# A nanobody against Activator of Hsp90 ATPase homolog 1-like protein

The starting design was a 125-residue nanobody (VHH) set against a helix and a neighbouring strand of its target, the Activator of Hsp90 ATPase homolog 1-like protein from Bacteroidota. All structures were computed, so every effect on binding is a prediction rather than a measurement.

Target sequence: MADIKKKVIVDTDSEKTFRVFLQDLGNWWPKAYTWSQDQLVALKVNPIVNGFFTEIGPYGFQSDWGRITKIDDNSITFYWQIGPSRAPEPNPERASEVEISFNNENGYTKILLEHRNFSKHGTEGDTYEEMMASSEGWDYILATFVEYLLTKAP

Starting nanobody: QVQLVESGGGLVQAGGSLRLACIASGRTFSDLNMAWFRQAPGKEREFVAAILASNGRTYYGESVKGRFTISRDNAKNTVYLQMNRLKPEDTAVYFCAASDDDDLSFSFRGRYKFWGQGTQVTVSS

Backbone model:
């Protein structure tokens, strides 16, 4: 089982790109890729070690996507606590891990994403990795972020 | 080596339409990610639209979304830009661009290795 590795280069500087990624998560993340879908109220990030990515939906729905294990000025690492059936995974020993870095390159940003440890999701881990590596997985998610950034360019 | 030749530019009244074409030669066109950029006098070259080789998905700059359509015809080695409801602000030199890279940097000018000479589009009020 291979790790997923993605690279995206954008014209926006790295500090702004990282800030928009986290602060505007609920504005750019594809709603179809949430439990709440069109009824999504918010996606919140508490940007500290042991903070959470949290989905807020209708009728008081709240569920965590994962816990932050590392964060610094240009990167964030968190458990991916969403199982192959798209159910919440409260046990971090059964979670994969996502690392995203925002690297300055002469005023523009190289975004590096790595999603690893899919075997922790169990017997469906290989199929889950294949889906997330496909054009319908992280490629689609990251492309919506790039497209969103075009609305933020001064 | 890829060569790109644009056509279809010209003078048009505001509210009008133009269709740009870009013919590619020198490599397998179906493997190329294609894009349009534009540059107005005194401004930086701006992303307009892209179409990915791998899945045919299209992406648009905010100022043209809903008015412009990028498409490709692999049999003719051609990418098109249909420009509707043109505004004076759309006045620019339009450049066709191509990349054989596989990443999602579709709006980044530096991704594109091959460029056309550009075609002038002028929109009068």
């Amino acid at each position: 089982m291979a790790d997923i590795k993605k690279k995206v280069i954008v014209d926006t500087d790295s500090e702004k790109t990282f800030r928009v990624f986290l602060q505007d998560l609920g504005n750019w993340w594809p709603k179809a890729y949430t439990w709440s879908q069109d009824q999504l109220v918010a996606l919140k990030v508490n940007p500290i070690v042991n903070g959470f990515f949290t989905e807020i939906g209708p009728y008081g729905f709240q569920s965590d996507w994962g816990r932050i294990t590392k964060i610094d000025d240009n990167s964030i690492t968190f458990y991916w606590q969403i199982g192959p059936s798209r159910a919440p995974e409260p046990n971090p020993e059964r979670a994969s891990e996502v690392e995203i870095s925002f690297n300055n390159e002469n005023g523009y940003t190289k975004i590096l994403l790595e999603h690893r440890n899919f075997s922790k999701h169990g017997t469906e881990g290989d199929t889950y990795e294949e889906m997330m590596a496909s054009s319908e997985g992280w490629d689609y998610i990251l492309a919506t972020f790039v497209e969103y950034l075009l609305t933020k360019a001064p | 080596q890829v060569q790109l030749v644009e056509s279809g530019g010209g003078l048009v009244q505001a509210g009008g339409s133009l269709r740009l074409a870009c013919i590619a030669s020198g490599r397998t066109f179906s493997d190329l990610n294609m894009a349009w950029f534009r540059q107005a006098p005194g401004k930086e070259r701006e992303f307009v639209a892209a179409i990915l080789a791998s899945n045919g998905r299209t992406y648009y700059g905010e100022s043209v979304k809903g008015r412009f359509t990028i498409s490709r015809d692999n049999a003719k080695n051609t990418v098109y830009l249909q420009m509707n409801r043109l505004k004076p602000e759309d006045t620019a030199v339009y450049f066709c661009a191509a990349s054989d890279d596989d990443d999602l940097s579709f709006s980044f000018r530096g991704r594109y290795k091959f460029w056309g000479q550009g075609t002038q589009v002028t929109v009068s009020s």

Residues are numbered sequentially along each chain, not by an antibody scheme. The nanobody's CDR3 spanned the strand and the helix. Its Leu104 lay against target Val8 and Asp139, Ser105 hydrogen-bonded to the backbone of target Ile9, and Phe108 touched target Ile9 and Tyr108. On the helix, binder Phe106 covered Ala143, Val146 and Glu147, while binder Ser107 met Leu150.

From CDR2, Arg57 formed a salt bridge with target Glu136 and leaned on Tyr140, and Tyr59 rested on target Ala143 and Glu147. Framework residues Phe47 and Glu62 touched target Leu150 and Thr151 respectively, and framework Lys65 paired with the charge of target Glu147.

## CDR2 on the helix

In the Y59D variant, the predicted interaction with the target was greatly weakened. Binder Tyr59 had lain across target Ala143 and Glu147, whereas aspartate kept no steady contact, and the nanobody took a different pose. Losing the ring and bringing a negative charge near Glu147 may both have contributed. The starting design remained the reference, meaning the best design so far and the base for the next mutation.

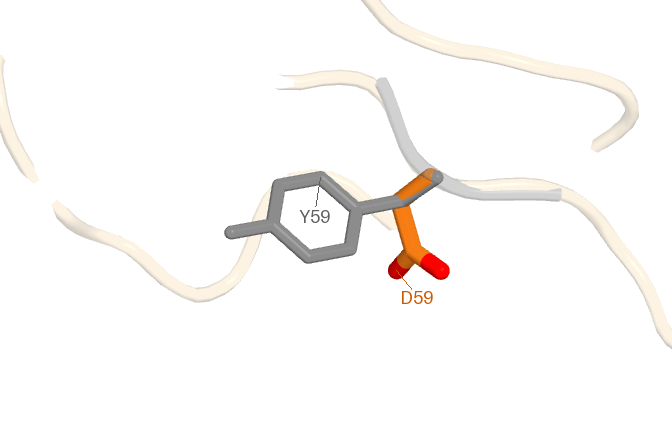
Y59D with the old binder laid onto the new pose, the old side chain gray and the new one orange; target residues, blue in close-ups, are too distant to be drawn here. In every panel, a dashed line is a polar contact in that particular model; the discussion ignores those that don't recur across predictions.

## CDR3 across the strand and helix

The binder carrying F108L was predicted to fall far short of the reference. Binder Phe108 had touched target Ile9 and Tyr108; leucine kept Ile9 but traded Tyr108 for Val10 and Asp11. New contacts elsewhere, from binder Asn55 to target Ser135 and binder Arg111 to target Ile9, did not compensate. The aromatic ring's reach to the target tyrosine probably mattered, and phenylalanine stayed.

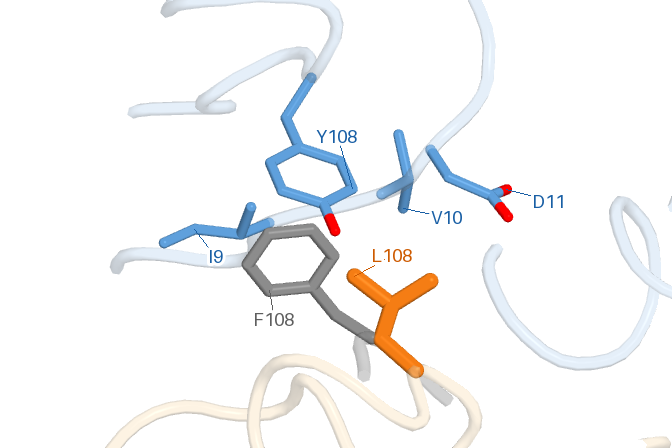
F108L with target Ile9, Val10, Asp11 and Tyr108.

R111Y was likely an improvement, and it became part of the reference. Neither arginine nor tyrosine at this CDR3 position held a steady contact with the target. Elsewhere, binder Asp103 gained a salt bridge with target Lys7 and the backbone of binder Tyr60 gained a hydrogen bond to target Glu147, while binder Phe106 lost touch with that glutamate. The benefit was presumably indirect, perhaps through the way the loop settled.

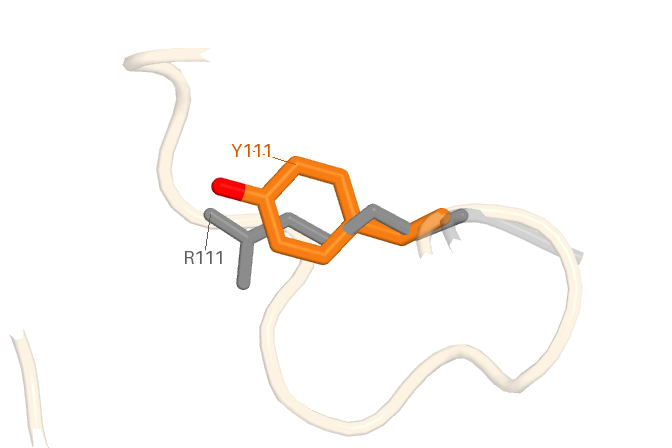
R111Y, with no target residue close enough to be drawn.

With L104F, the modelled interaction was weakened. In the reference, binder Leu104 sat between strand and helix, against target Val8, Asp139 and Leu142. Phenylalanine reached only Ala143, and the hydrogen bond from binder Tyr60 to target Glu147 disappeared. The rigid ring seemed too bulky for the space that leucine had filled, and it was not kept.

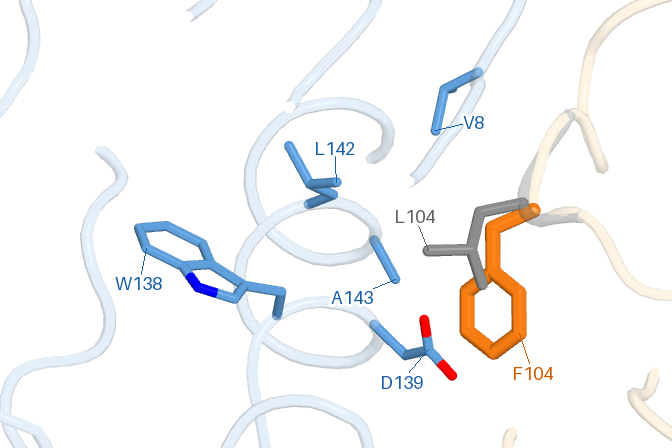
L104F with target Val8, Trp138, Asp139, Leu142 and Ala143.

The design carrying D102N was predicted to match the reference in binding. This CDR3 residue made no lasting contact with the target as either acid or amide, which may be why removing its charge mattered so little. Asp102 stayed in the binder.

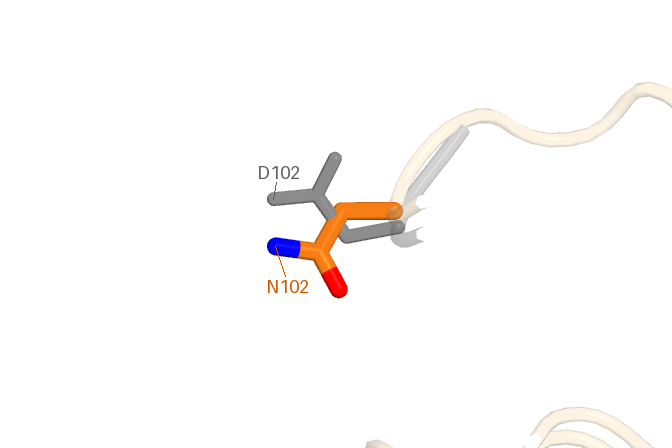
D102N, with no target residue near enough to appear.

S107T was a predicted improvement and joined R111Y in the reference. Binder Ser107 had touched only target Leu150, while threonine reached both Val146 and Leu150, a helical turn apart. Threonine keeps the hydroxyl and adds a methyl group, which plausibly covered more of this hydrophobic patch for little extra bulk.

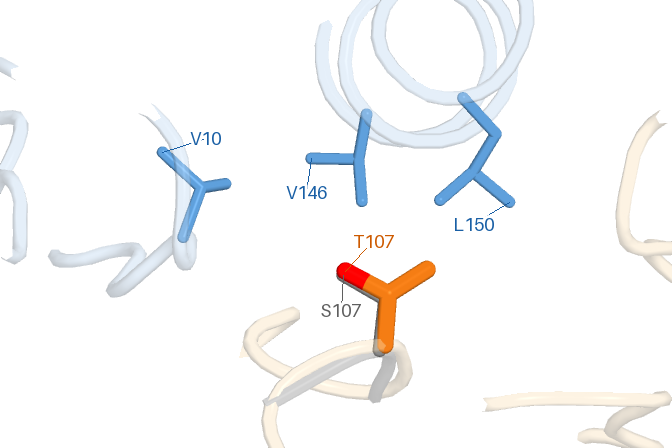
S107T with target Val10, Val146 and Leu150.

## CDR1

In the D31T variant, the computed interaction was preserved. Neither aspartate nor threonine at this CDR1 position steadily engaged the target, so the change in charge and shape apparently had little to act on. The mutation was not carried forward.

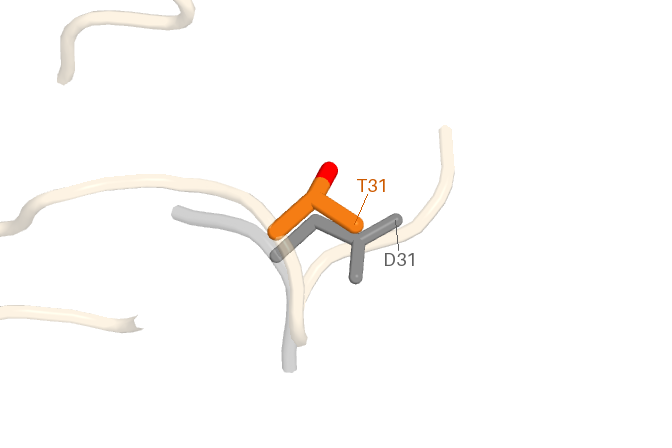
D31T, with no target residue within drawing distance.

## The middle of CDR3 and its flank

L104F, now tried in the binder containing Thr107, was again predicted to underperform the reference. Leucine's contacts with target Val8, Asp139 and Leu142 shrank to Asp139 alone. The ring found a different partner this time, but in both backgrounds it gave up Val8 and Leu142, supporting the idea that it fitted poorly between them. Leucine was retained.

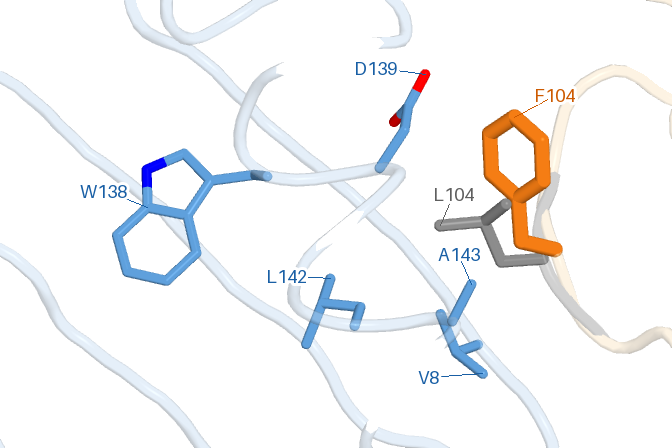
L104F in the Thr107 background, with target Val8, Trp138, Asp139, Leu142 and Ala143.

T107I was likely a large setback. Isoleucine touched target Val146 and Leu150 just as binder Thr107 had, so the contacts did not explain the result. The mutation replaces a hydroxyl with an ethyl group, and either the lost polarity or the added volume could have been responsible. The reference kept threonine.

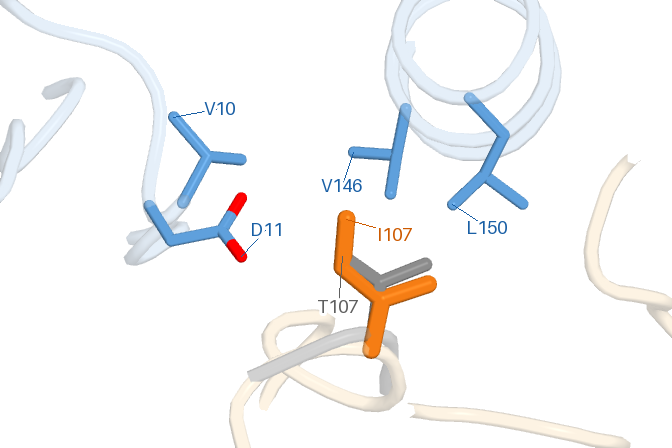
T107I with target Val10, Asp11, Val146 and Leu150.

In the S105N variant, predicted binding was much weaker. Like binder Ser105, asparagine lay against target Ile9 and hydrogen-bonded to its backbone, and it also touched Val8. Nearby, however, binder Asp103 no longer packed against target Lys7. The longer side chain may have disturbed the loop's fit along the strand, though the contact changes were modest for so large an effect. Serine stayed.

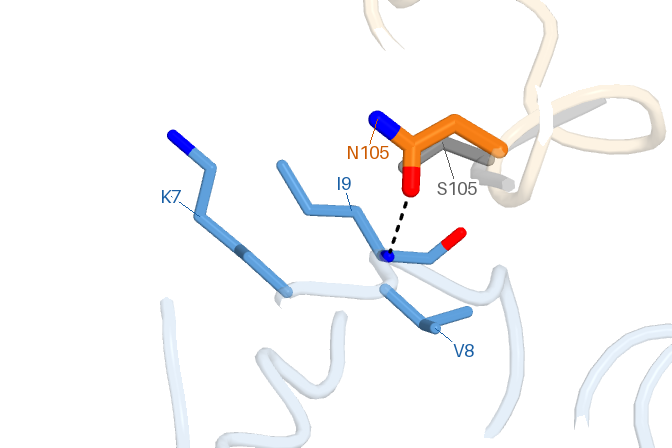
S105N with target Lys7, Val8 and Ile9.

The binder carrying R109Q was expected to bind about as well as the reference. Although next in sequence to binder Phe108, neither Arg109 nor its replacement had a steady partner on the target. The positive charge appeared dispensable, and the reference was left unchanged.

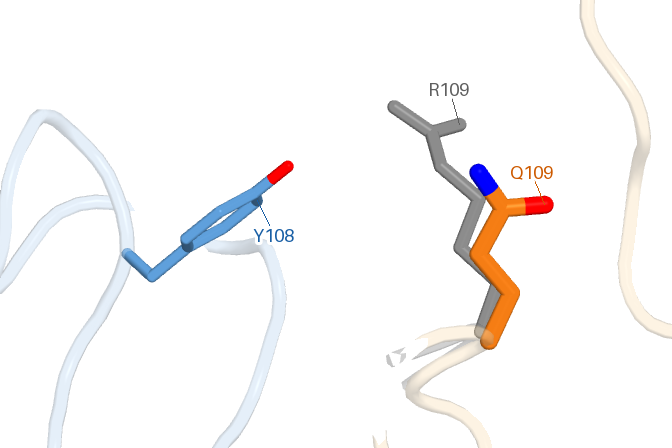
R109Q with target Tyr108.

## CDR2 near the start of the helix

R57G was a predicted setback and was dropped. Binder Arg57 had formed a salt bridge with Glu136, in the target loop leading into the helix, and had rested against target Tyr140. Glycine has no side chain to do either job. Those losses probably account for the result, although a more flexible CDR2 could also have played a part.

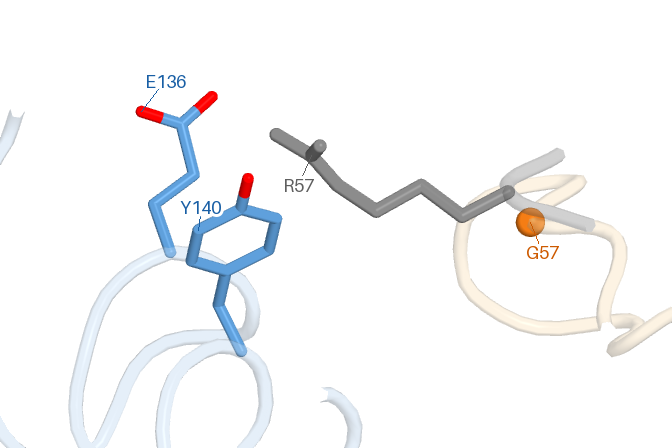
R57G with target Glu136 and Tyr140.

## CDR3 positions 103 to 107

With L104R, the modelled interaction was severely weakened. Binder Leu104 had nestled against target Val8, Asp139 and Leu142, but the arginine design could not be placed reliably, leaving no new contacts to interpret. Despite the nearby acid of Asp139, a long, charged side chain seemed ill suited to a site flanked by valine and leucine. The reference stood.

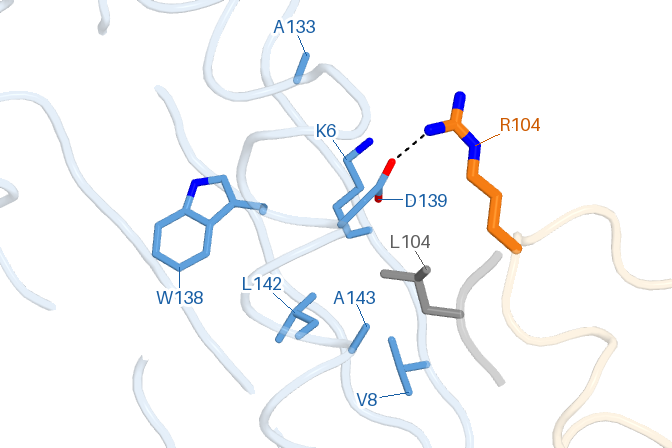
L104R with target residues including Val8, Trp138, Asp139, Leu142 and Ala143.

The binder carrying L104V was predicted to outperform the reference, and replaced it. Valine kept leucine's contacts with target Val8, Asp139 and Leu142 and added Ala143, while binder Phe106 regained its contact with target Glu147. A shorter hydrophobic side chain may have let the loop sit closer to the helix. Limited room would also explain why phenylalanine and arginine had fared poorly here.

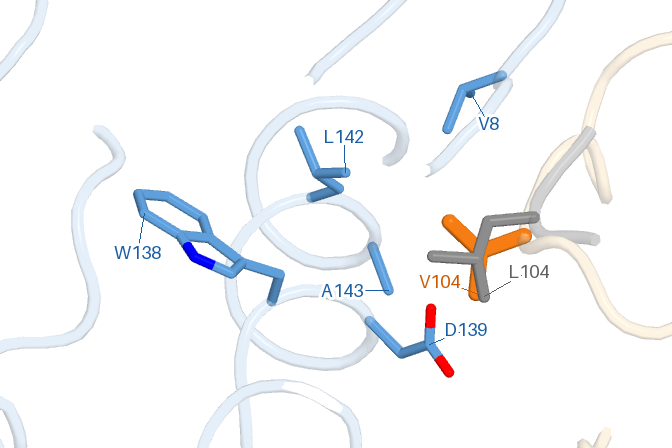
L104V with target Val8, Trp138, Asp139, Leu142 and Ala143.

T107D was likely a step backward. Where binder Thr107 had touched target Val146 and Leu150, aspartate held only Leu150, and the backbone hydrogen bond from binder Tyr60 to target Glu147 was lost. A carboxylate was probably a poor partner for this nonpolar patch. Since isoleucine had done badly too, the position seemed to favor a small, neutral side chain with a hydroxyl, and threonine remained.

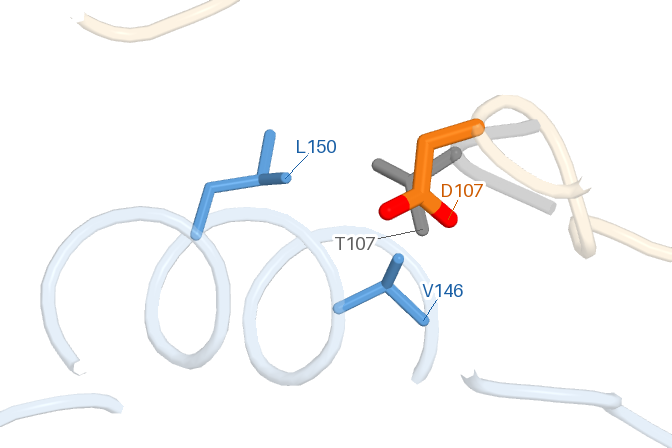
T107D with target Val146 and Leu150.

In the D103W variant, the computed interaction was far weaker. Binder Asp103 had lain against target Lys7 and formed a salt bridge with it, whereas tryptophan touched Asp139 and Ala143 on the helix. Binder Asn55 also lost the hydrogen bond it made in the reference to the backbone of target Ser135. The large ring apparently could not make up for the charge pair, and it may have crowded a surface already used by binder Val104. Aspartate was kept.

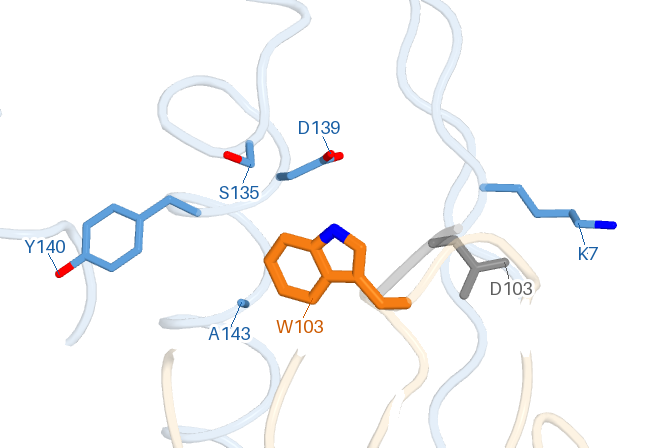
D103W with target Lys7, Ser135, Asp139, Tyr140 and Ala143.

The design carrying S105M was predicted to bind much less well than the reference and was set aside. Binder Ser105 had touched target Ile9 and hydrogen-bonded to its backbone; with methionine, no dependable pose emerged. Methionine is longer and lacks the hydroxyl. Because asparagine had kept a hydrogen bond and still fared badly, size was the likelier common cause.

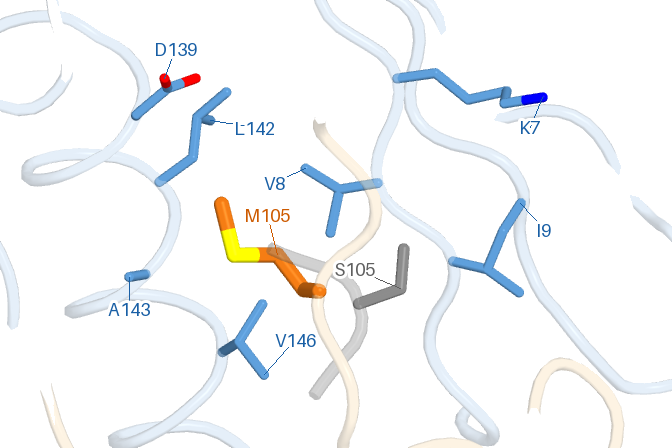
S105M with target residues including Lys7, Val8, Ile9, Leu142 and Val146.

F106G was a major predicted setback and was not adopted. Binder Phe106 had covered target Ala143, Val146 and Glu147, and without it the nanobody's placement became uncertain. The ring probably anchored CDR3 on the helix, though glycine could also have loosened the loop itself.

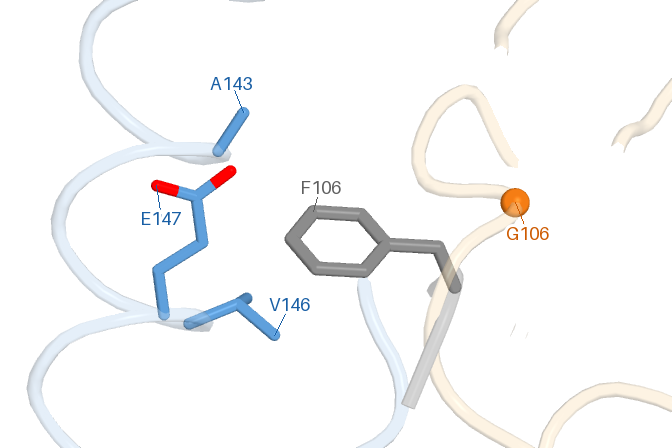
F106G with target Ala143, Val146 and Glu147.

## The whole interface

The best design carried R111Y, S107T and L104V. It was predicted to bind far better than the starting nanobody, and its interface was modelled with confidence.

Final nanobody: QVQLVESGGGLVQAGGSLRLACIASGRTFSDLNMAWFRQAPGKEREFVAAILASNGRTYYGESVKGRFTISRDNAKNTVYLQMNRLKPEDTAVYFCAASDDDDVSFTFRGYYKFWGQGTQVTVSS

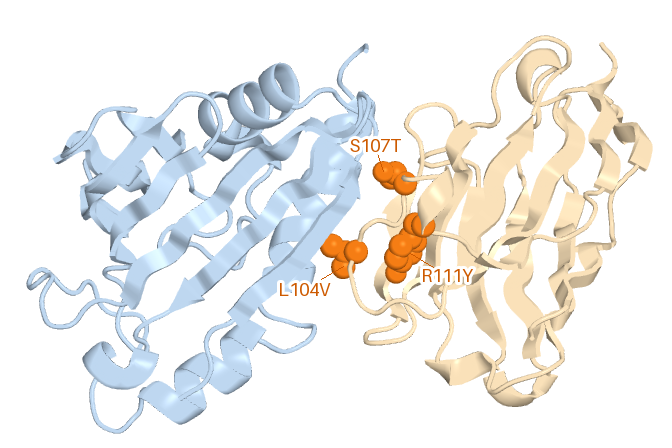
The whole final complex, with the target pale blue, the binder pale orange and the side chains that differ from the start as orange spheres.

The predictions favored a CDR3 fitted closely across the target's strand and helix. Along the strand, that meant an acidic binder residue at 103 facing target Lys7, a small serine at 105 bonding to the backbone of target Ile9, and an aromatic ring at 108 reaching target Ile9 and Tyr108. Toward the helix, they favored a compact hydrophobic valine at 104, phenylalanine at 106, and threonine at 107 against target Val146 and Leu150. In CDR2, they favored keeping Arg57 for target Glu136 and Tyr140, and Tyr59 for target Ala143 and Glu147. The framework contacts were never tested by mutation.

Among binder positions without steady target contacts, tyrosine at 111 helped, while the mutations at 31, 102 and 109 made little difference. The predictions argued against extra bulk at 103, 104 and 105, against isoleucine at 107, against arginine at 104 or aspartate at 107 beside nonpolar target residues, and against giving up the rings at 59, 106 and 108.